# What a UmuD-like Protein Wants from a Nanobody: Lecture Notes on One Design Series

## The target and its site

The target is the autoproteolytic subunit of the translesion, error-prone DNA polymerase V from Dyadobacter. Proteins of this family cut themselves and then help a polymerase copy past damaged DNA.

Target sequence: MELESTINSRSLEIISCMNMQFEFYLPYFEGLKAGFPSPAADFIDVNIDLVKELIKNPSSTFLGKVKGDSMQDVGICDGDILIIDKSLEFENNCIAVAHINGEFTVKRIRKDKNSLWLVPANEKYSSVRIAVNDEFAIWGIVVKIIKDAKNVRIN

The binder is a nanobody, a single antibody domain that meets its target mainly through three loops, CDR1 to CDR3.

Starting binder sequence: QVQLQESGGGLVQAGGSLTLSCAVSGLPISYNLLGWFRQAPGKEREFVAAILRWTGITYYTDSVKGRFTISRDNAKNTVFLQMNSLKPEDTAVYYCAAGEYRPGKPPEPPEEYNYWGQGTQVTVSS

Folding the sequences together gives this model.
Amino acid sequence: MELESTINSRSLEIISCMNMQFEFYLPYFEGLKAGFPSPAADFIDVNIDLVKELIKNPSSTFLGKVKGDSMQDVGICDGDILIIDKSLEFENNCIAVAHINGEFTVKRIRKDKNSLWLVPANEKYSSVRIAVNDEFAIWGIVVKIIKDAKNVRIN
Amino acid sequence: QVQLQESGGGLVQAGGSLTLSCAVSGLPISYNLLGWFRQAPGKEREFVAAILRWTGITYYTDSVKGRFTISRDNAKNTVFLQMNSLKPEDTAVYYCAAGEYRPGKPPEPPEEYNYWGQGTQVTVSS
Repeated sequence: MELESTINSRSLEIISCMNMQFEFYLPYFEGLKAGFPSPAADFIDVNIDLVKELIKNPSSTFLGKVKGDSMQDVGICDGDILIIDKSLEFENNCIAVAHINGEFTVKRIRKDKNSLWLVPANEKYSSVRIAVNDEFAIWGIVVKIIKDAKNVRIN
Repeated sequence: QVQLQESGGGLVQAGGSLTLSCAVSGLPISYNLLGWFRQAPGKEREFVAAILRWTGITYYTDSVKGRFTISRDNAKNTVFLQMNSLKPEDTAVYYCAAGEYRPGKPPEPPEEYNYWGQGTQVTVSS
């Protein structure tokens, strides 16, 4: 299937998952541990449908490719793929995709008594308080981060 | 599941005041537009007011400006419509609604709203 909607901004490229129906079963190793090896035969007893495992609400779920480093301290780095769900309810301190003044961005959303903040996870950037006259909407919540393992940051 | 529940309707004399409430639960995060519509007998449902969920920017139809105030209680997920200086022509069923606000799209068309309450009757007597 090849028809997809794309939103492209300075911080994020968004692609729709609507109308995706895939059955893609993969062997699943439950309980793998980092460090010393465990017997693999004890863990290979199920297959999972990758799409169903990753995407719970396909009609409201989008992929986003991250541009930039403002969220690197929570493990969201340039080039990562985000799974974004527009159907979830707001929870304070969620990592979300928001629209502000013509641009989409990925930030932690912090709500105080009277204020809403876009909070980066990188000391190079400052939190931004949402002003009364800002064109602002919370677009969706980040539910998964997909990284190319060769690009995982060391230390 | 999304629920919009209106309350506060009733009978009031012309010149009087009434406050409508809409309790909102289960609303998806992308639904940033909250509004009030009304429908008088034999007429089309018409826009009254809207508020953006997070910034509080408000919109009003011309016939209610200066008399009605839309507001939101962030702590209780409740939208209010304060109606002052009521006139008999304000008599209608009032509906609470929620929609996905998209930048550049006007909030007046009912097509912008995907969730609707069941309505509450407001009757303004002479």

Both chains are numbered sequentially from their first residue, so the nanobody numbers follow no antibody scheme. Every structure and every outcome below comes from computation; nothing has been measured.

The site combines strand residues, including the target's Phe136 to Ile141, with neighboring loops, including Lys86 to Phe90. It offers a greasy patch (Phe90, Leu116, Phe136, Ile138) beside charged side chains such as Lys86. In the starting model, the binder's Ile29 and Trp54 cover much of that patch, while its Glu100 forms a salt bridge with the target's Lys86. Each design below is compared with the running best, which at first is the starting binder.

## Design 1: S30D

Note: S30D is expected to weaken the complex with the target, and by a large margin. The running best stays as it is. Ser30, in CDR1, lies against the target's Lys86, hydrogen-bonding to its backbone through both its own backbone and its side chain. With Asp30 the model gives no reliable placement, so the contacts cannot explain the loss. An acid beside a lysine looks attractive on paper, which shows that matching charges is not enough to predict success.

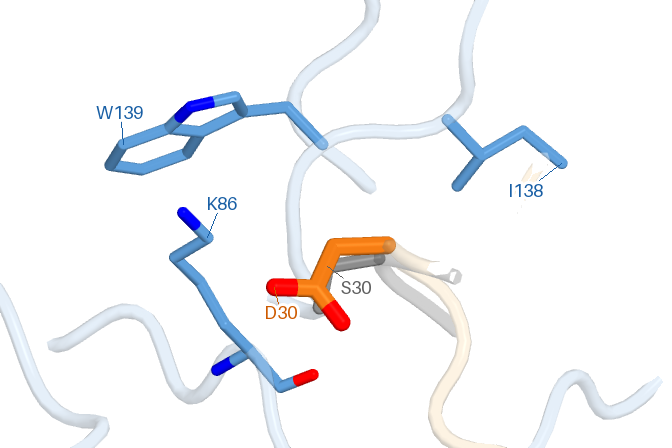
S30D in close-up, with the old side chain gray, the new one orange and the target's Lys86, Ile138 and Trp139 blue. Throughout, dashed lines are the polar contacts of just the one model drawn; the description keeps to bonds found in a majority of the models.

## Design 2: I29V

Evaluated I29V. This binder is predicted to bind more strongly than the running best, and it becomes the new one. Ile29, in CDR1, touches the target's Lys86, Leu88, Phe90, Ile138, Gly140 and Ile141. Val29 gives up Lys86 and Leu88 but keeps the other four, along with a backbone-to-backbone hydrogen bond to Leu88. Ser30 loses its own backbone pairing with Lys86. The contact list shrinks, yet the prediction improves; perhaps the smaller side chain simply fits better here.

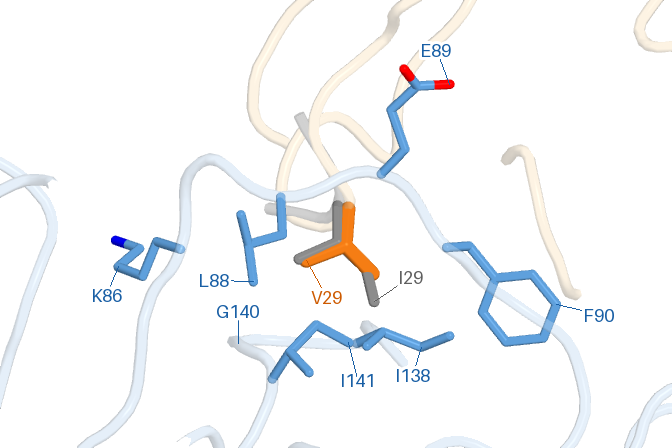
I29V in close-up, with the target's Lys86, Leu88, Glu89, Phe90, Ile138, Gly140 and Ile141.

## Design 3: G26H and I57N

If you make G26H and I57N in this binder, predicted binding to the target goes up, and the pair is carried forward. Gly26, in CDR1, has only slight contact with the target's Glu89; His26 forms a hydrogen bond with it. In CDR2, Ile57 rests against the target's Val132, and Asn57 keeps that contact while its side chain adds a hydrogen bond to Val132's backbone. Both new side chains are polar, which may let them make these bonds. The two mutations arrive together, so neither can claim the gain.

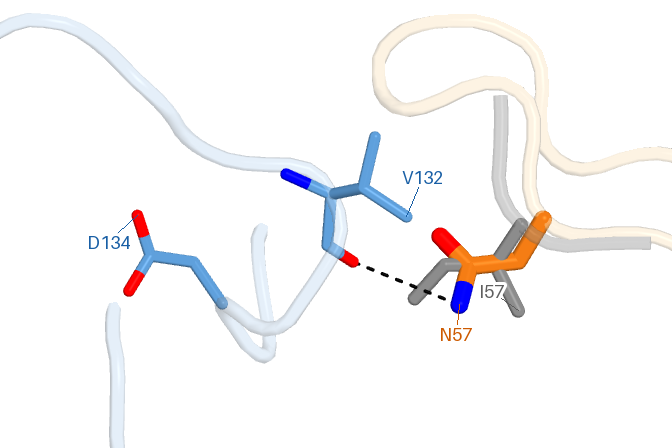
I57N in close-up, with the target's Val132 and Asp134.

## Design 4: V29F and R53L

Scored the V29F and R53L variant; the predicted verdict is strongly detrimental, and the running best is kept. Val29 sits against Phe90, Ile138, Gly140 and Ile141 of the target, while Arg53, in CDR2, only grazes Phe90. Neither new side chain can be placed with confidence, so there are no new contacts to read. Phenylalanine is much bulkier than valine, and crowding at position 29 is a plausible cause, but R53L may share the blame.

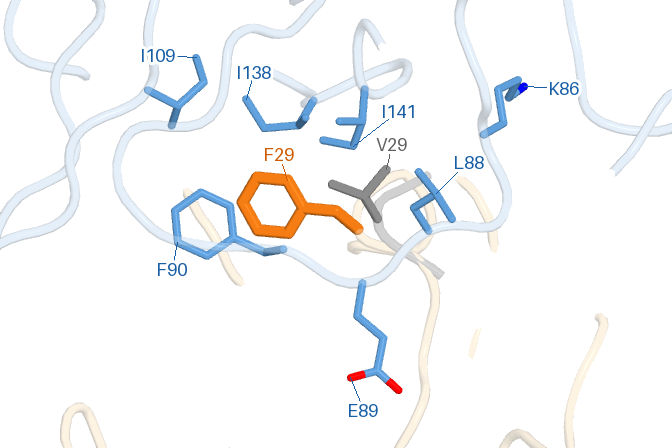
V29F in close-up, with the target's Lys86, Leu88, Glu89, Phe90, Ile109, Ile138 and Ile141.

## Design 5: G56L and N57Y

Binder with G56L and N57Y: a stronger predicted hit than the running best, which it replaces. Gly56, in CDR2, has no steady contact with the target; Leu56 pairs with Val132 through a backbone-to-backbone hydrogen bond. Asn57 gives up its contacts with Val132, and Tyr57 lies against the target's Asp134 and Glu135 instead. Nearby, the binder's Leu52 reaches Glu135, and Thr55 hydrogen-bonds through its side chain to Asp134's backbone. Tyrosine's larger surface may help CDR2 settle on this loop, though the pair must share the credit.

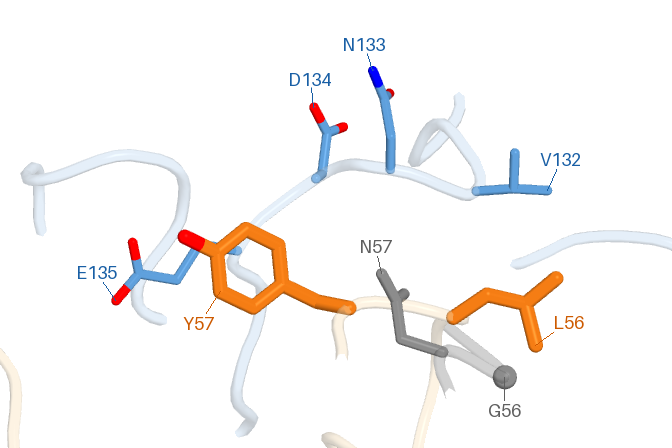
N57Y and G56L in close-up, with the target's Val132, Asn133, Asp134 and Glu135.

## Design 6: Y57E

When Y57E is introduced, the complex with the target is predicted to be weaker, so the mutation is dropped. Tyr57 covers Asp134 and Glu135; Glu57 leaves both and makes only slight contact with Val132. Leu52 also loses Glu135, and Thr55 loses its hydrogen bond to Asp134's backbone. The likely reason is charge: a third acid is a poor neighbor for two others.

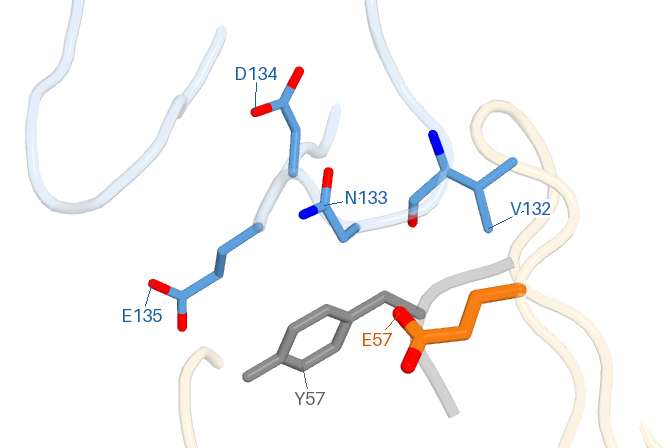
Y57E in close-up, with the target's Val132, Asn133, Asp134 and Glu135.

## Design 7: N32W

Note: N32W is expected to weaken the complex with the target severely, and the running best stands. Asn32, in CDR1, touches the target's Ala137 and Ile138, and its side chain hydrogen-bonds to Ile138's backbone. Trp32 keeps only Ala137. The whole pose shifts, and CDR3's Tyr101 loses its contacts with Glu135. Tryptophan is far larger than asparagine, so it probably cannot fit without pushing the binder aside.

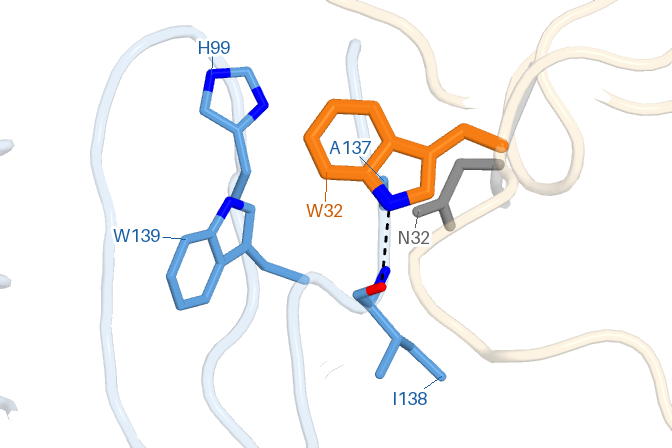
N32W in close-up, with the target's His99, Ala137, Ile138 and Trp139.

## Design 8: V29L

Evaluated V29L. This binder is predicted to bind much more weakly than the running best, so Val29 remains. Leu29 keeps the backbone hydrogen bond to Leu88 and most of the greasy contacts, exchanging Phe90 for Glu89 and Trp139. Asn32 loses its packing against Ile138. These changes look modest beside so large a predicted loss, and the contacts only partly explain it. One extra carbon may already be too much here.

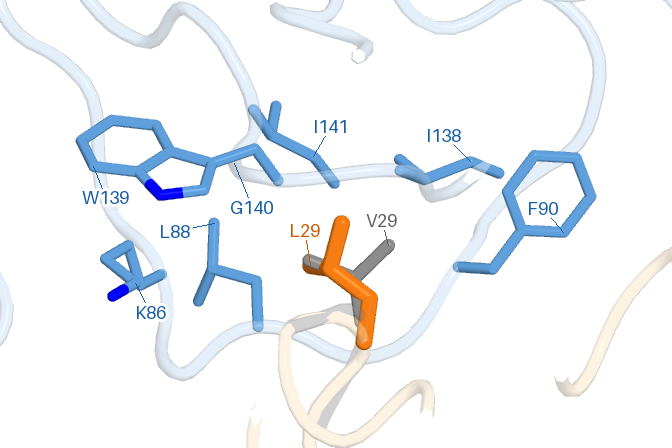
V29L in close-up, with the target's Lys86, Leu88, Phe90, Ile138, Trp139, Gly140 and Ile141.

## Design 9: P28S and Y101S

If you make P28S and Y101S in this binder, predicted binding to the target goes down sharply, and neither is kept. Pro28, in CDR1, lies on the target's Ser87. Tyr101, in CDR3, covers His99, Glu135 and Ala137 and hydrogen-bonds to Glu135. Neither serine gets a trustworthy placement. Serine is much smaller than tyrosine, so lost surface at position 101 is a reasonable suspect, but the pair does not separate the two effects.

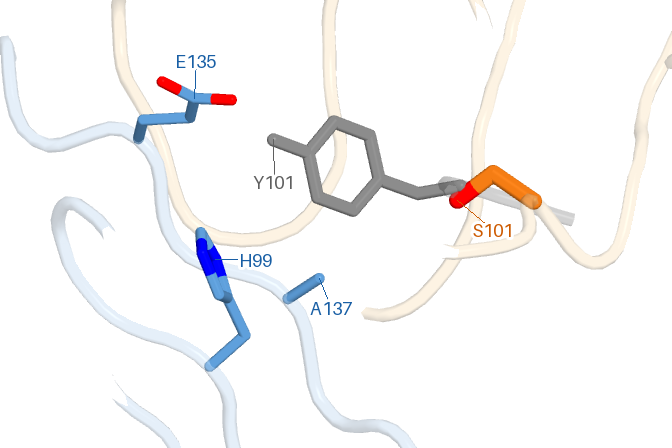
Y101S, laid onto the earlier design's pose, with the target's His99, Glu135 and Ala137.

## Design 10: L27I and P103G

Scored the L27I and P103G variant; the predicted verdict is detrimental, and the running best is unchanged. Position 27, in CDR1, skims Glu89 with either side chain. In CDR3, Pro103 rests on the target's His99 and Phe104, whereas Gly103 loses both and only brushes Glu135. Glycine has no side chain to cover those rings, which probably matters, although L27I is not excluded.

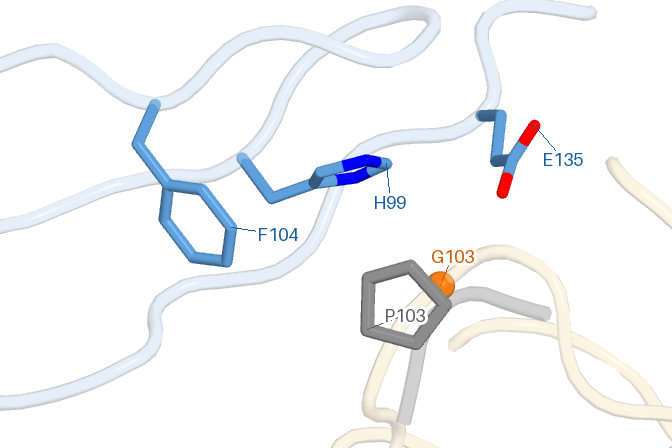
P103G in close-up, with the target's His99, Phe104 and Glu135.

## Design 11: H26G and Y57I

Binder with H26G and Y57I: a predicted hit comparable to the running best, which is retained. Gly26 loses the hydrogen bond to Glu89. Ile57 still covers Asp134 and Glu135 and adds Asn133. Isoleucine is uncharged and has enough bulk to cover this loop, which may be why it serves. The pair's even result could also hide two effects that cancel.

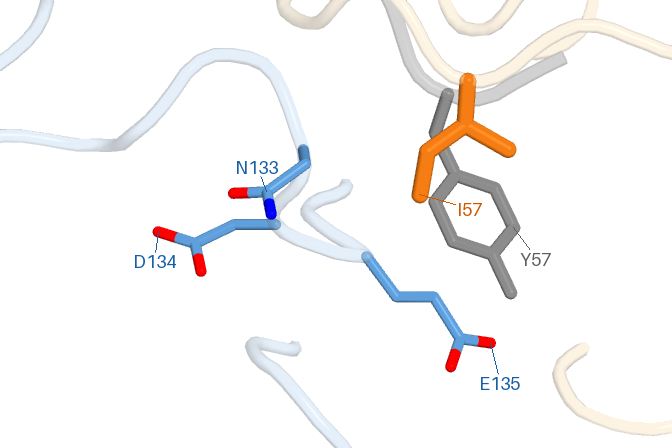
Y57I in close-up, with the target's Asn133, Asp134 and Glu135.

## Design 12: T55L

When T55L is introduced, the complex with the target is predicted to be far weaker, and Thr55 stays. Leu55 still touches Phe136 and gains Ile130, but the side-chain hydrogen bond to Asp134's backbone disappears, as does Leu56's backbone pairing with Val132. Leucine's side chain cannot hydrogen-bond, and the added greasy contact apparently does not compensate.

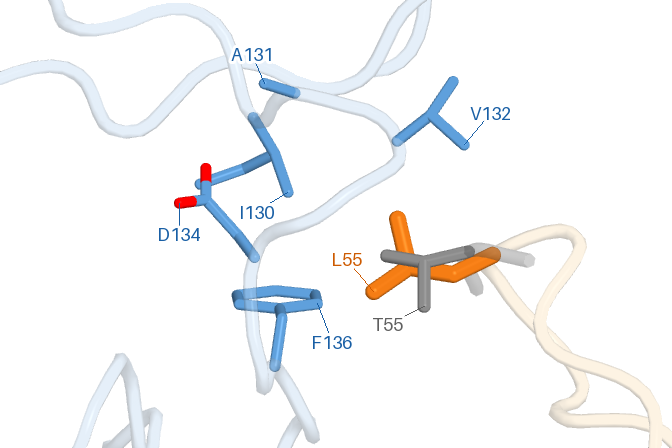
T55L in close-up, with the target's Ile130, Ala131, Val132, Asp134 and Phe136.

## Design 13: L56K

Note: L56K is expected to leave the complex with the target essentially unchanged, and the running best keeps Leu56. Lys56 preserves the backbone-to-backbone hydrogen bond with Val132 and adds some side-chain contact with the same residue. Since that bond comes from the binder's backbone, the side chain may matter little here.

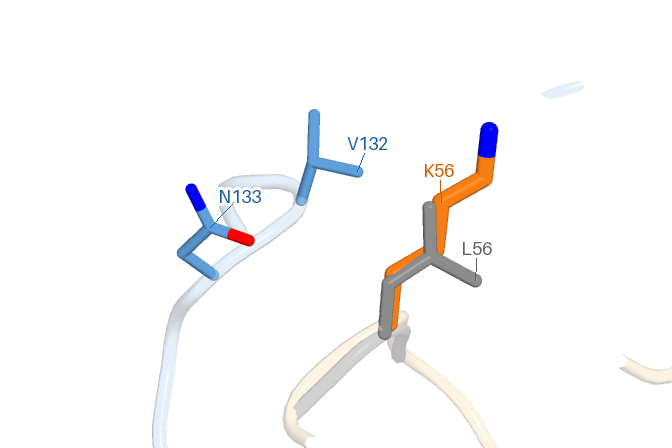
L56K in close-up, with the target's Val132 and Asn133.

## Design 14: Y57K and P103W

Evaluated Y57K with P103W. This binder is predicted to bind more weakly than the running best, and both mutations are set aside. Lys57 leaves Asp134 and Glu135, despite its opposite charge, and only grazes Val132 and Asn133. Trp103 keeps His99 but exchanges Phe104 for Asn101 and Glu135. Thr55 again loses its bond to Asp134's backbone. The loss cannot be assigned to either mutation alone.

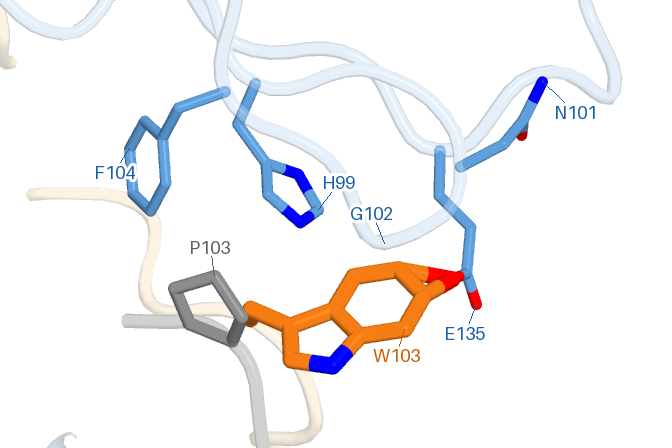
P103W in close-up, with the target's His99, Asn101, Gly102, Phe104 and Glu135.

## Design 15: H26N and W54Y

If you make H26N and W54Y in this binder, predicted binding to the target goes down, and the running best holds. Asn26 loses the hydrogen bond to Glu89. In CDR2, Trp54 covers Phe90, Leu116, Phe136 and Ile138; Tyr54 keeps all but Phe90. Tyrosine is smaller and more polar, which may suit this greasy patch less well, but H26N could contribute.

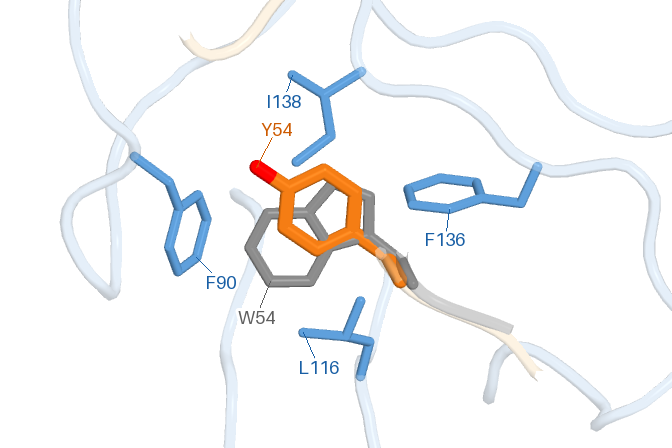
W54Y in close-up, with the target's Phe90, Leu116, Phe136 and Ile138.

## Design 16: V29T and W54I

Scored the V29T and W54I variant; the predicted verdict is strongly detrimental, and nothing is carried forward. Both positions face the greasy patch, and neither new side chain is placed reliably. Threonine is close to valine in size but polar, while isoleucine is much smaller than tryptophan. Either change could plausibly hurt; the pair cannot say which does.

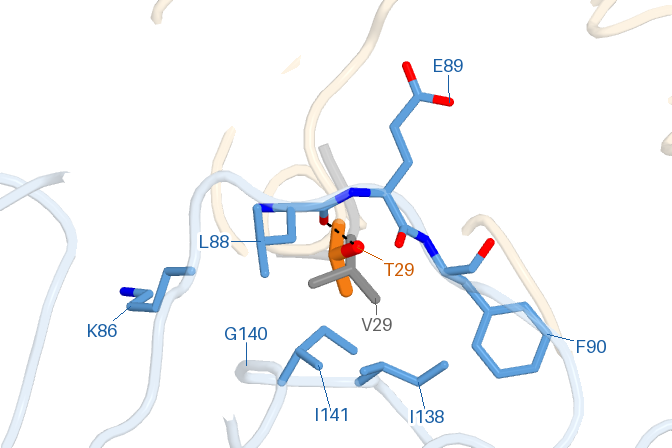
V29T in close-up, with the target's Lys86, Leu88, Glu89, Phe90, Ile138, Gly140 and Ile141.

## Design 17: L27F and Y101F

Binder with L27F and Y101F: a predicted hit comparable to the running best, which stays in place. Phe27 skims Glu89 just as Leu27 does. Phe101 loses the hydrogen bond to Glu135 but still covers His99, Glu135 and Ala137. The aromatic ring, which both residues share, may matter more than tyrosine's hydroxyl.

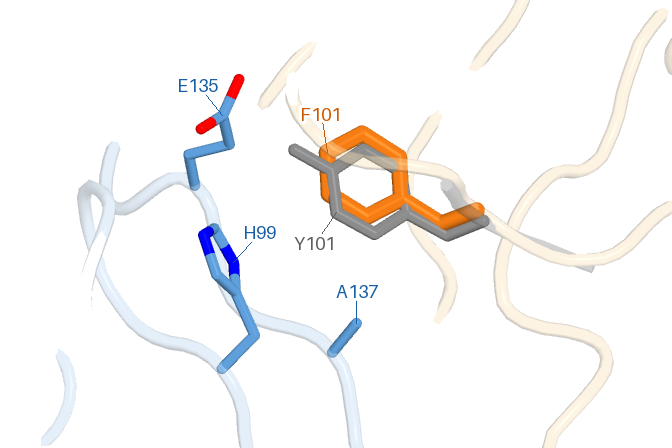
Y101F in close-up, with the target's His99, Glu135 and Ala137.

## The overall best

The best design overall is the one from Design 5. It carries G26H, I29V, G56L and I57Y relative to the start, and is predicted to bind far better. Its modelled interface deserves moderate confidence.

Final binder sequence: QVQLQESGGGLVQAGGSLTLSCAVSHLPVSYNLLGWFRQAPGKEREFVAAILRWTLYTYYTDSVKGRFTISRDNAKNTVFLQMNSLKPEDTAVYYCAAGEYRPGKPPEPPEEYNYWGQGTQVTVSS

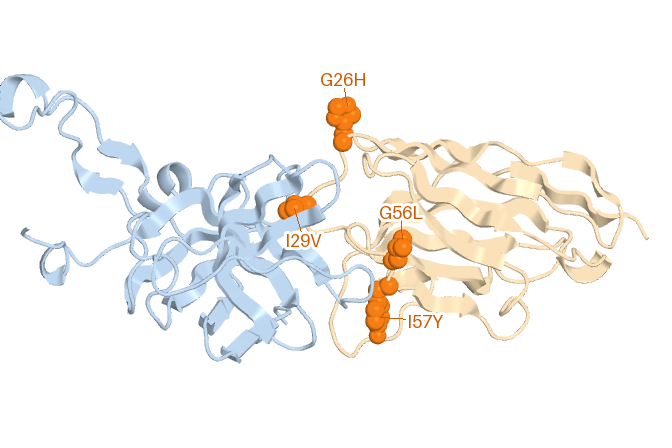
The whole final complex, with the target pale blue, the binder pale orange and the side chains that differ from the start as orange spheres.

## What this target wants from a binder

The predictions favor a compact, greasy side chain at position 29, against Phe90, Ile138, Gly140 and Ile141. Valine does best; leucine alone is far worse, and phenylalanine and threonine fail in pairs. Next to it, the predictions favor keeping Ser30 and Asn32, small polar residues that hydrogen-bond to the target's backbone. Aspartate at 30 and tryptophan at 32 are both predicted to be costly.

In CDR2, Trp54 looks like the right broad, greasy cover for Phe90, Leu116, Phe136 and Ile138, though its replacements were tried only alongside other mutations. Thr55 is worth keeping for its bond to Asp134's backbone. Position 56 tolerates leucine or lysine. Position 57 favors an uncharged side chain with some bulk over Asp134 and Glu135: tyrosine serves, isoleucine seems to, and glutamate should be avoided. Lysine is doubtful, having been tried only in a losing pair.

In CDR3, an aromatic residue at 101 appears useful against His99, Glu135 and Ala137, and Pro103 is the safest choice of those tried, again with paired evidence. Glu100's salt bridge with Lys86 persists in the final model but is never tested. His26's bond to Glu89 may be dispensable.

The broader lesson is to judge fit before counting contacts: I29V loses contacts and is predicted to improve, while V29L keeps most of them and is predicted to fail.